The starting design was a 93-residue minibinder that lay with its second and third helices against a bacterial DUF4087 domain-containing protein. All structures and binding outcomes described here are computational estimates, and none was measured.

Target sequence: MSLRTNIAAIAALLLAFGTANAAQRPGAELRCGWFDNPTPGNASLYDRDGEWTIAIQGGYQAKGDWPPEYPPGQWRATNAGRHGYGCACFKVRVDAEEKNILEIVSSKARPLSACRKDPALKGVERSLLGSEP

Starting design: NMLKIIFKILLAIARFMQKMVKKELKKAKEKGDKELEQFLENTLDNLQFHEEVLKELIKEVNDPEKRKKIARLPGIIYNNMKEIYEIFKKKVQ

Modelled complex:
């Protein structure tokens, strides 16, 4: 009775594991909700899944450009320097575990009513209106 | 109680502005001006939001803990309603 080591099967297993490509970075996705920029260098997006961090003053910073350009009537200033909030859609890559925006591909302002009509965003605007700098 | 009075005045202003906007909305509908109609509906939505917030704030001012947190809101709400009115006036004139 003889034992044989199947080196070809082990090599095939190693080649199968070794040929797996590294996962690509997450694809961009569209996220719409309240964009909040209450003070310089601090910004978040609040959507159906809660708060996504865009920037913390002196800390985390997403890649890409913000804010979107807001037409008259689509931005609510709550603090000095016209800091405040508005409704927007962002095309973004995210870190879902940390709830961070990794990269902003593009963004577009929306009418305030678009976010007010969204039942998943109920009560968010009231909290943003009252936030302190 | 001064803060409550201020919120009540702002609430009355918001309601008066809604009446003005509703009159212009009716005119826009009769003329078939769809672009102006949509703008005025958005304007009305803005004023209704502020009315609802003001009704809540009038209740909240009775609680001393909440009163401190909402003391800056009269200025913010006034400036918002002023901006809404200025944009409205430009659009209907």
């Amino acid at each position: 009775m003889s034992l044989r080591t199947n080196i070809a099967a082990i090599a095939a297993l190693l080649l199968a594991f070794g040929t797996a490509n590294a996962a690509q970075r997450p694809g961009a996705e569209l996220r719409c909700g309240w964009f909040d920029n209450p003070t310089p260098g601090n910004a978040s997006l609040y959507d159906r899944d809660g708060e996504w961090t865009i920037a913390i003053q002196g800390g985390y910073q997403a890649k890409g450009d913000w804010p979107p350009e807001y037409p008259p009537g689509q931005w609510r200033a709550t603090n000095a320097g016209r800091h405040g909030y508005g409704c927007a859609c962002f095309k973004v890559r995210v870190d879902a575990e940390e709830k961070n925006i990794l990269e902003i591909v593009s963004s577009k302002a929306r009418p305030l009513s678009a976010c007010r009509k969204d039942p998943a965003l109920k009560g968010v605007e009231r909290s943003l209106l009252g936030s302190e700098p | 109680n001064m803060l409550k009075i201020i919120f009540k005045i702002l609430l009355a202003i918001a309601r008066f502005m809604q009446k003005m906007v509703k009159k212009e909305l009716k005119k826009a509908k009769e003329k078939g001006d769809k672009e102006l109609e949509q703008f005025l509906e958005n304007t009305l939505d803005n004023l209704q939001f502020h009315e609802e917030v003001l009704k809540e704030l009038i209740k909240e001012v009775n609680d001393p803990e909440k009163r401190k947190k909402i003391a800056r809101l009269p200025g913010i709400i006034y400036n918002n309603m002023k901006e809404i009115y200025e944009i409205f006036k430009k659009k209907v004139q």

On binder helix 2, F49 and V53 met the surface around target L129. To one side, binder D45 and N46 engaged target R116, and to the other, binder E56 and E60 paired with target R126. On helix 3, binder L73 and I76 also rested against target L129, while binder R72, E83 and I87 reached the target's loops. Swaps always name binder residues, and each design was compared with the baseline, the best design up to that point.

## Design 1: N46D and E83Q

N46 had hydrogen-bonded to target R116, and E83 had formed salt bridges with target R76 and R82. The design ranked higher and became the baseline. D46 bridged target R76 and R116, Q83 kept a hydrogen bond to R76, and binder N80 settled against that same arginine. A carboxylate between the arginines probably outweighed the charge given up at position 83.

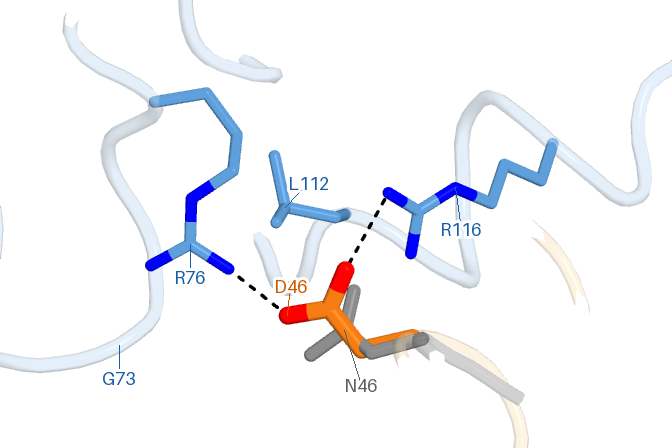
N46D, with the old side chain in gray, the new one in orange, and target residues including R76 and R116 in blue. Each close-up shows one of several predicted models, with close polar atoms joined by dashes; the text follows the consensus of the predictions, so the two can differ.

## Design 2: V61A and Q83E

V61 had no lasting contact with the target, while Q83 hydrogen-bonded to target R76. Predicted affinity increased, and this became the baseline, carrying D46, A61 and E83 forward. The restored glutamate again paired with target R76 and R82. A61 made no stable contact either, so the recovered charge was the likelier cause, though the swaps were not tested separately.

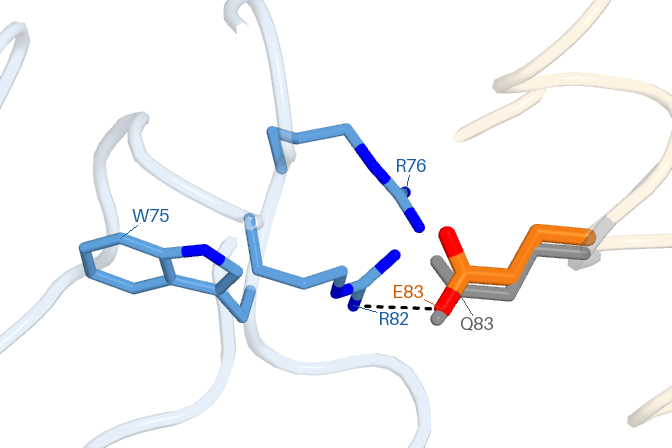
Q83E beside target W75, R76 and R82.

## Design 3: R72Q and E83D

R72 had hydrogen-bonded to target N79 and the backbone of target T78 and S131, and E83 had bridged target R76 and R82. The modelled interaction got weaker. Q72 bonded to the backbone of target G130 instead, D83 paired only with target R76, and binder N80 lost its packing. Both replacements were shorter and may have lacked the reach of the originals.

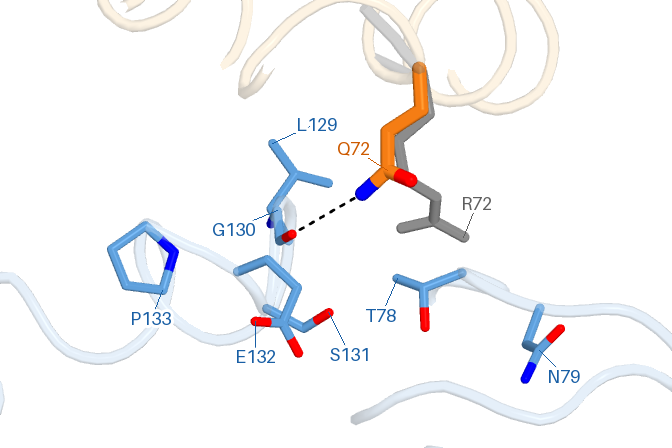
R72Q among target T78, N79, G130 and S131.

## Design 4: F49V and N80K

F49 had lain against target R116, E125 and L129, and N80 against target R76. This design ranked far lower and could not be placed reliably on the target. Valine presumably left much of the ring's space empty, while lysine brought a positive charge close to an arginine.

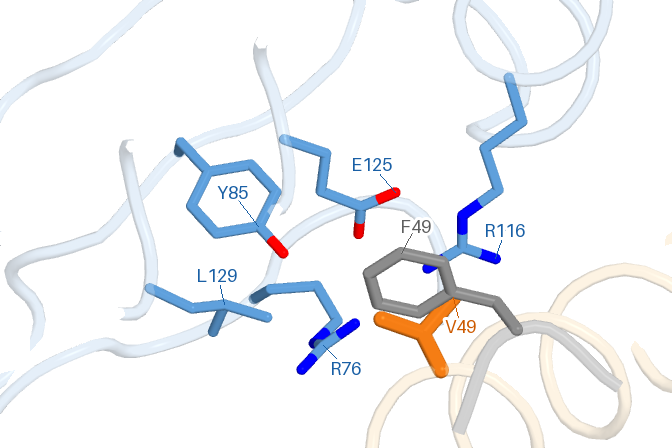
F49V with target R116, E125 and L129 nearby.

## Design 5: F49N and R72Q

These swaps replaced the ring touching target R116, E125 and L129 and the arginine bonded to target T78, N79 and S131. Predicted affinity decreased sharply. N49 hydrogen-bonded to target R76 and R116 but no longer covered L129, Q72 only grazed target G130, and binder D45 lost its contacts. The new polar bonds seemed poor compensation for the lost packing and loop bonds.

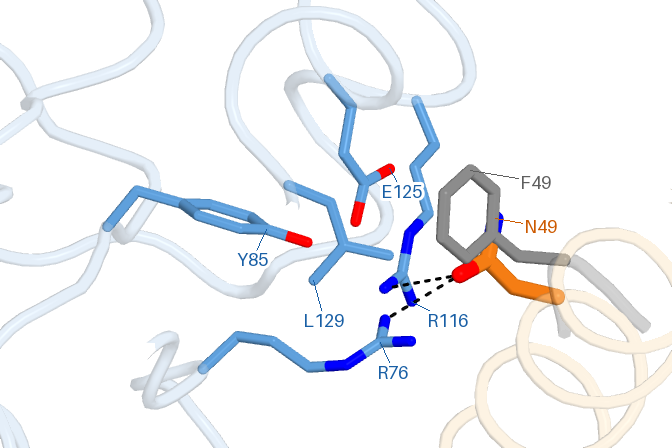
F49N alongside target R76, R116, E125 and L129.

## Design 6: D46W and H50W

D46 had paired with target R76 and R116, whereas H50 only brushed R76. The double tryptophan design was far inferior by the score, and its binding mode was uncertain. Removing the charge and crowding the site with large rings could each have contributed.

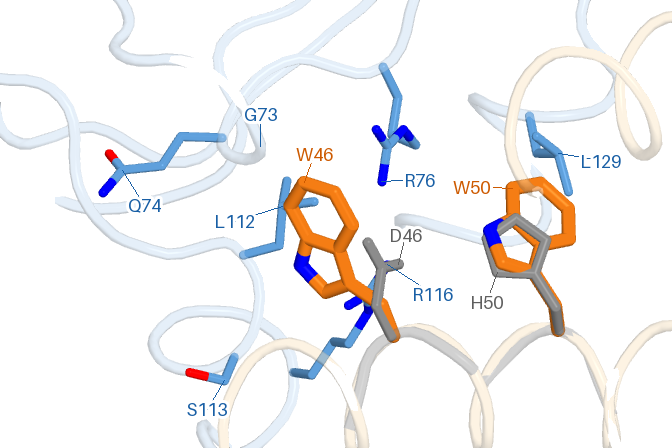
D46W and H50W, laid onto the earlier design's pose, near target R76, R116 and L129.

## Design 7: E56R and N80W

In the baseline, E56 formed a salt bridge with target R126 and N80 leaned on target R76. The swaps were predicted to be strongly deleterious, and no dependable complex emerged. Arginine would be expected to repel target R126, and tryptophan may have been too large for position 80.

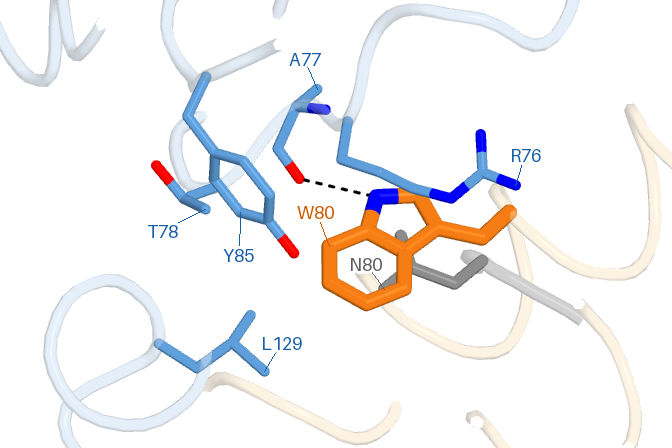
N80W beside target R76, A77 and T78.

## Design 8: D46N and H50Y

D46, the partner of target R76 and R116, returned to asparagine, and H50, at the fringe of target R76, became tyrosine. The design ranked lower. N46 kept just a hydrogen bond to target R116, and Y50 made only glancing contact with target R76 and L129. Binder E83 also lost its bridge to target R76. As in design 1, the result suggested that charge mattered at position 46.

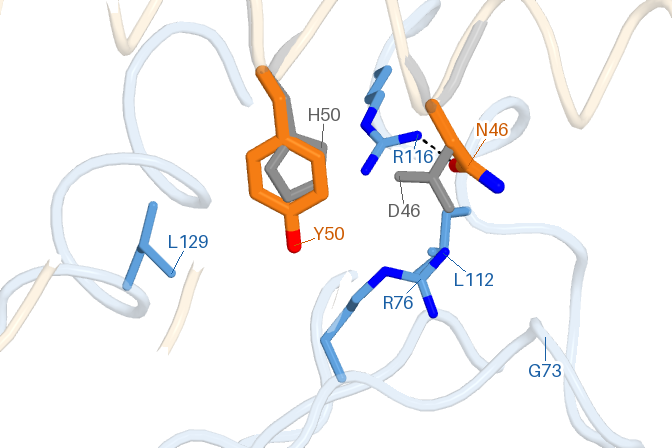
D46N and H50Y with target R76, R116 and L129.

## Design 9: D46Y and E60H

Both original residues had made salt bridges, D46 with target R76 and R116, and E60 with target R126. The modelled interaction became much weaker. The binder's position was too uncertain for new contacts to be read, but losing acids at both ends of helix 2's binding face was a plausible cause.

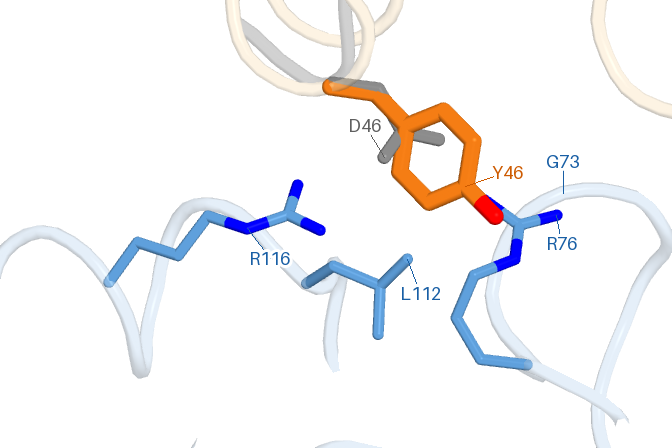
D46Y, superimposed on the earlier design's pose, near target R76, L112 and R116.

## Design 10: D46Y and F49W

D46 and F49 had shared target R116, with D46 also reaching target R76 and F49 touching target E125 and L129. Predicted affinity fell steeply, and no trustworthy arrangement was found. Larger side chains a helical turn apart may have crowded target R116 while depriving it of an acidic partner.

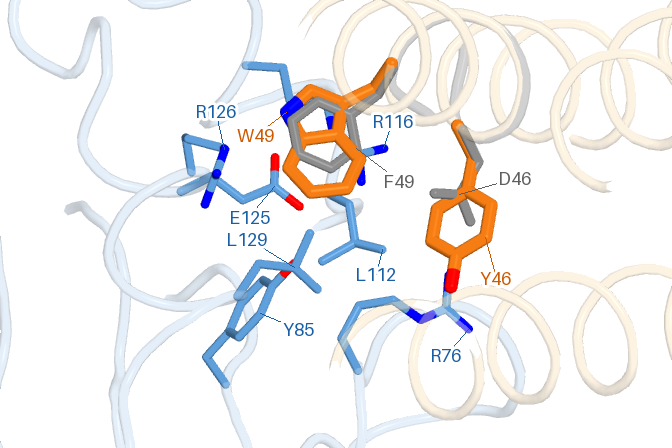
F49W and D46Y, laid onto the earlier design's pose, among target R76, R116, E125 and L129.

## Design 11: D46S and I87L

D46 had bridged target R76 and R116, and I87 had rested on target P72. The pair ranked far below the baseline. S46 still hydrogen-bonded to those arginines and L87 still met the proline, although binder D45 lost touch with target S113 and binder R72 with target N79. A neutral hydroxyl was probably a poor substitute for the carboxylate, but an effect of leucine could not be excluded.

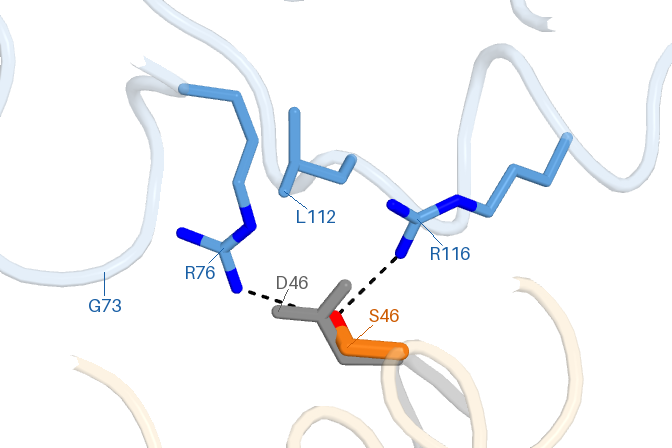
D46S beside target G73, R76, L112 and R116.

## Design 12: I70W and N80E

I70 had only skimmed target R126, and N80 had sat against target R76. By the score, the design was far inferior, with no well-defined placement. Glutamate near an arginine might have been expected to help, and the baseline's contacts did not explain the loss.

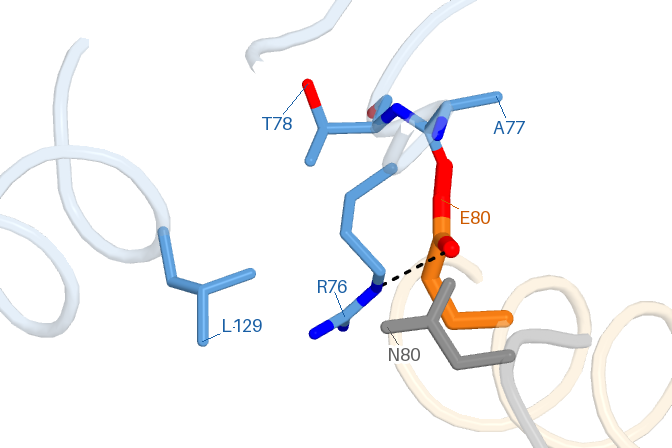
N80E near target R76, A77, T78 and L129.

## Design 13: D45K and F49V

D45 had touched target S113 and paired with target R116, while F49 had covered target R116, E125 and L129. The modelled interaction weakened greatly. K45 scarcely reached target R116, and V49 met only target E125. Farther away, binder E60 and L73 lost target R126 and L129, respectively. Charge reversal and reduced packing together may have shifted how the binder sat.

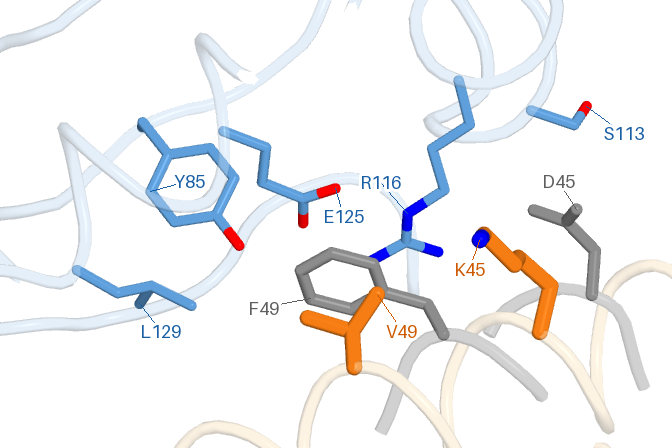
F49V and D45K with target S113, R116, E125 and L129.

## Design 14: R72L and I84Q

R72 had bonded to target T78, N79 and S131, and I84 had made marginal contact with target R76. This combination was predicted to be highly deleterious. L72 found no lasting partner, Q84 merely brushed target G73 and R76, and binder E83 lost its bridge to that arginine. Leucine's side chain cannot donate hydrogen bonds, and glutamine apparently offered little in return.

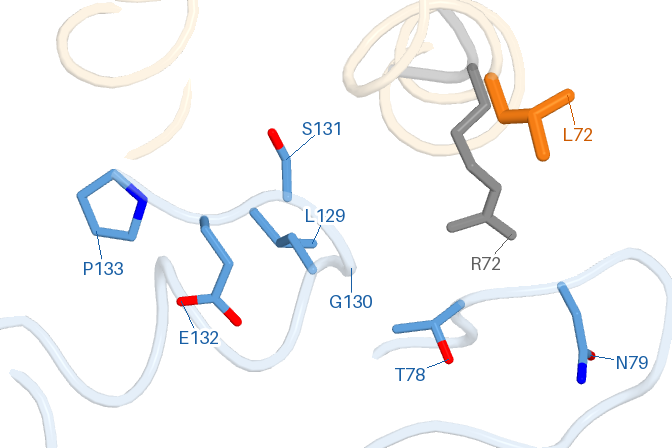
R72L near target T78, N79 and S131.

## Design 15: D46T and V53L

D46 had engaged target R76 and R116, and V53 had nestled against target R126 and L129. The design ranked much lower, and its position on the target was unresolved. Threonine removed the charge and is a poor helix former, while leucine may have overfilled the valine's space. Either could have been responsible.

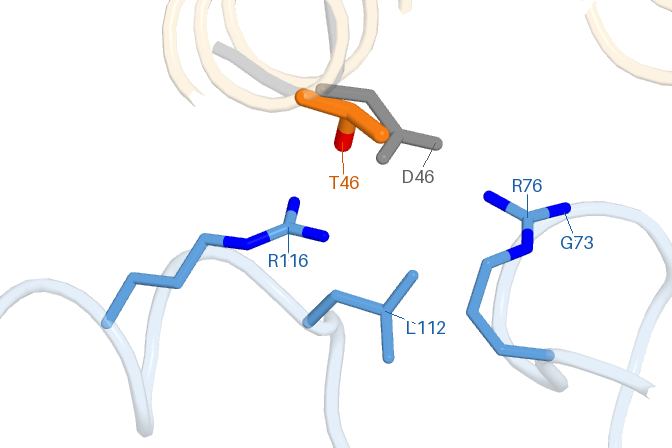
D46T, overlaid on the earlier design's pose, beside target R76 and R116.

## Design 16: I70M and R72M

Methionine replaced both I70, which had grazed target R126, and R72, which had bonded to target T78, N79 and S131. Predicted affinity decreased. M70 lightly touched target S131, M72 held no stable contact, and binder F49 and L73 both came away from target L129. The flexible nonpolar chains probably supplied little to replace the loop hydrogen bonds.

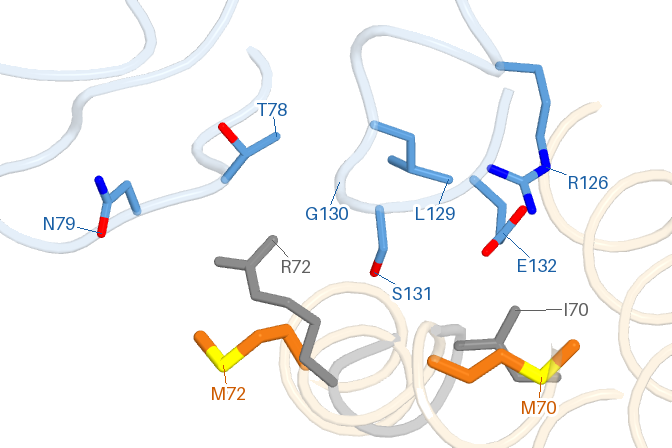
R72M and I70M among target T78, N79, R126 and S131.

## Design 17: F49Y and N80V

F49 had pressed against target R116, E125 and L129, and N80 against target R76. The result was far inferior by the score and gave no reliable binding geometry. Tyrosine's added hydroxyl may not have fitted, or the branched valine may have unsettled helix 3.

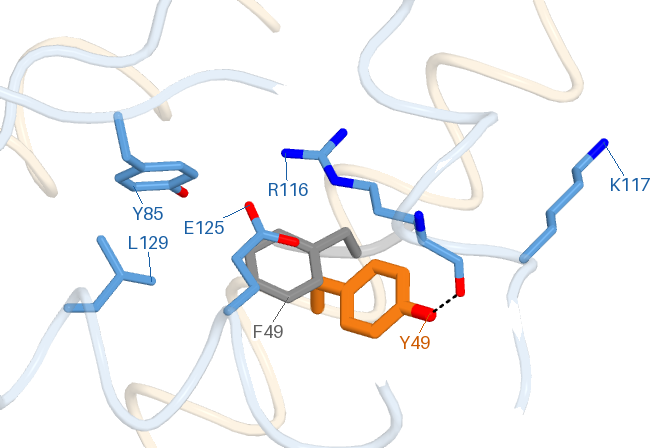
F49Y surrounded by target Y85, R116, E125 and L129.

## Design 18: R72N and I84D

R72 had hydrogen-bonded to target T78, N79 and S131, while I84 had hardly reached target R76. The swaps were predicted to be roughly neutral, and the baseline was kept. N72 made no persistent contact, but D84 formed a salt bridge with target R76. Binder N42 and E56 lost their links to target S113 and R126, respectively. The new salt bridge may have offset these losses, although I84D was never tested alone.

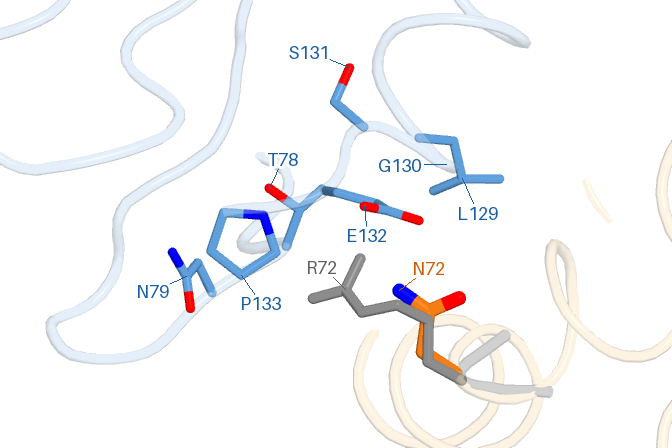
R72N beside target T78, N79, G130 and S131.

## Design 19: N42D and F49E

N42 had hydrogen-bonded to target S113, and F49 had rested on target R116, E125 and L129. Predicted affinity dropped greatly, and the complex could not be modelled with confidence. Glutamate at position 49 likely sacrificed nonpolar packing and put a negative charge near target E125.

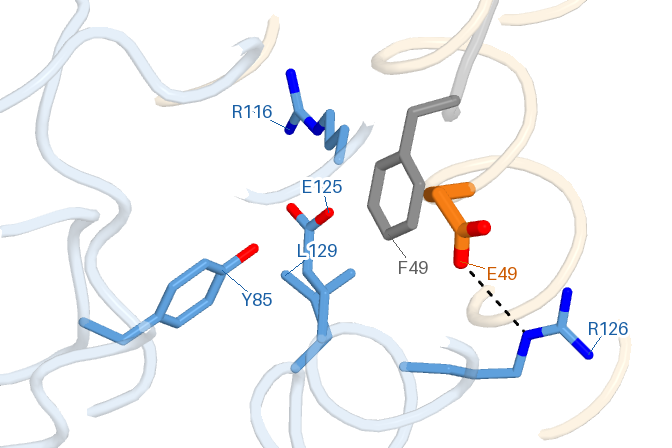
F49E with target R116, E125, R126 and L129.

## The best design overall

Design 2 ranked highest, far above the start, and its interface was predicted with confidence. It differed from the start only by N46D and V61A, since position 83 had returned to glutamate. Of the two, only D46 made steady contact with the target, making it the likelier source of the gain.

Final sequence: NMLKIIFKILLAIARFMQKMVKKELKKAKEKGDKELEQFLENTLDDLQFHEEVLKELIKEANDPEKRKKIARLPGIIYNNMKEIYEIFKKKVQ

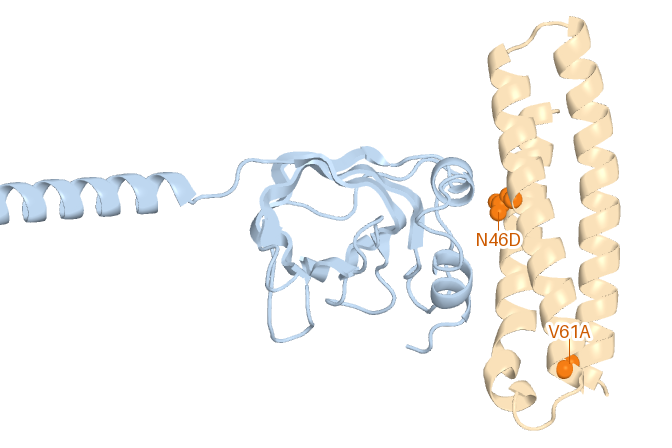
The whole final complex, with the target in pale blue, the binder in pale orange and the side chains that differ from the start as orange spheres.

## What the target wants from a binder

The predictions favored a nonpolar center flanked by acids facing the target's arginines. In the center, binder F49, V53 and L73 gathered on target L129, with binder I76 on target T78. Around it, binder D45 paired with target R116, D46 with target R76 and R116, E56 and E60 with target R126, and E83 with target R76 and R82. Every design that replaced D46 or F49 ranked lower, which pointed to a small acid and a plain aromatic ring at those positions, although each swap came with another.

At the edges, the predictions favored a long hydrogen-bond donor such as arginine at position 72, a modest neutral side chain such as asparagine at 80, N42 beside target S113 and I87 on target P72. Losing binder R72 was tolerated only alongside an aspartate at 84. They disfavored designs that put positive charge opposite the arginines at 45, 56 or 80, neutralized or enlarged position 46, or made position 49 smaller, larger or more polar. Extra acid was no general remedy, since designs with glutamate at 49 or 80 ranked far lower.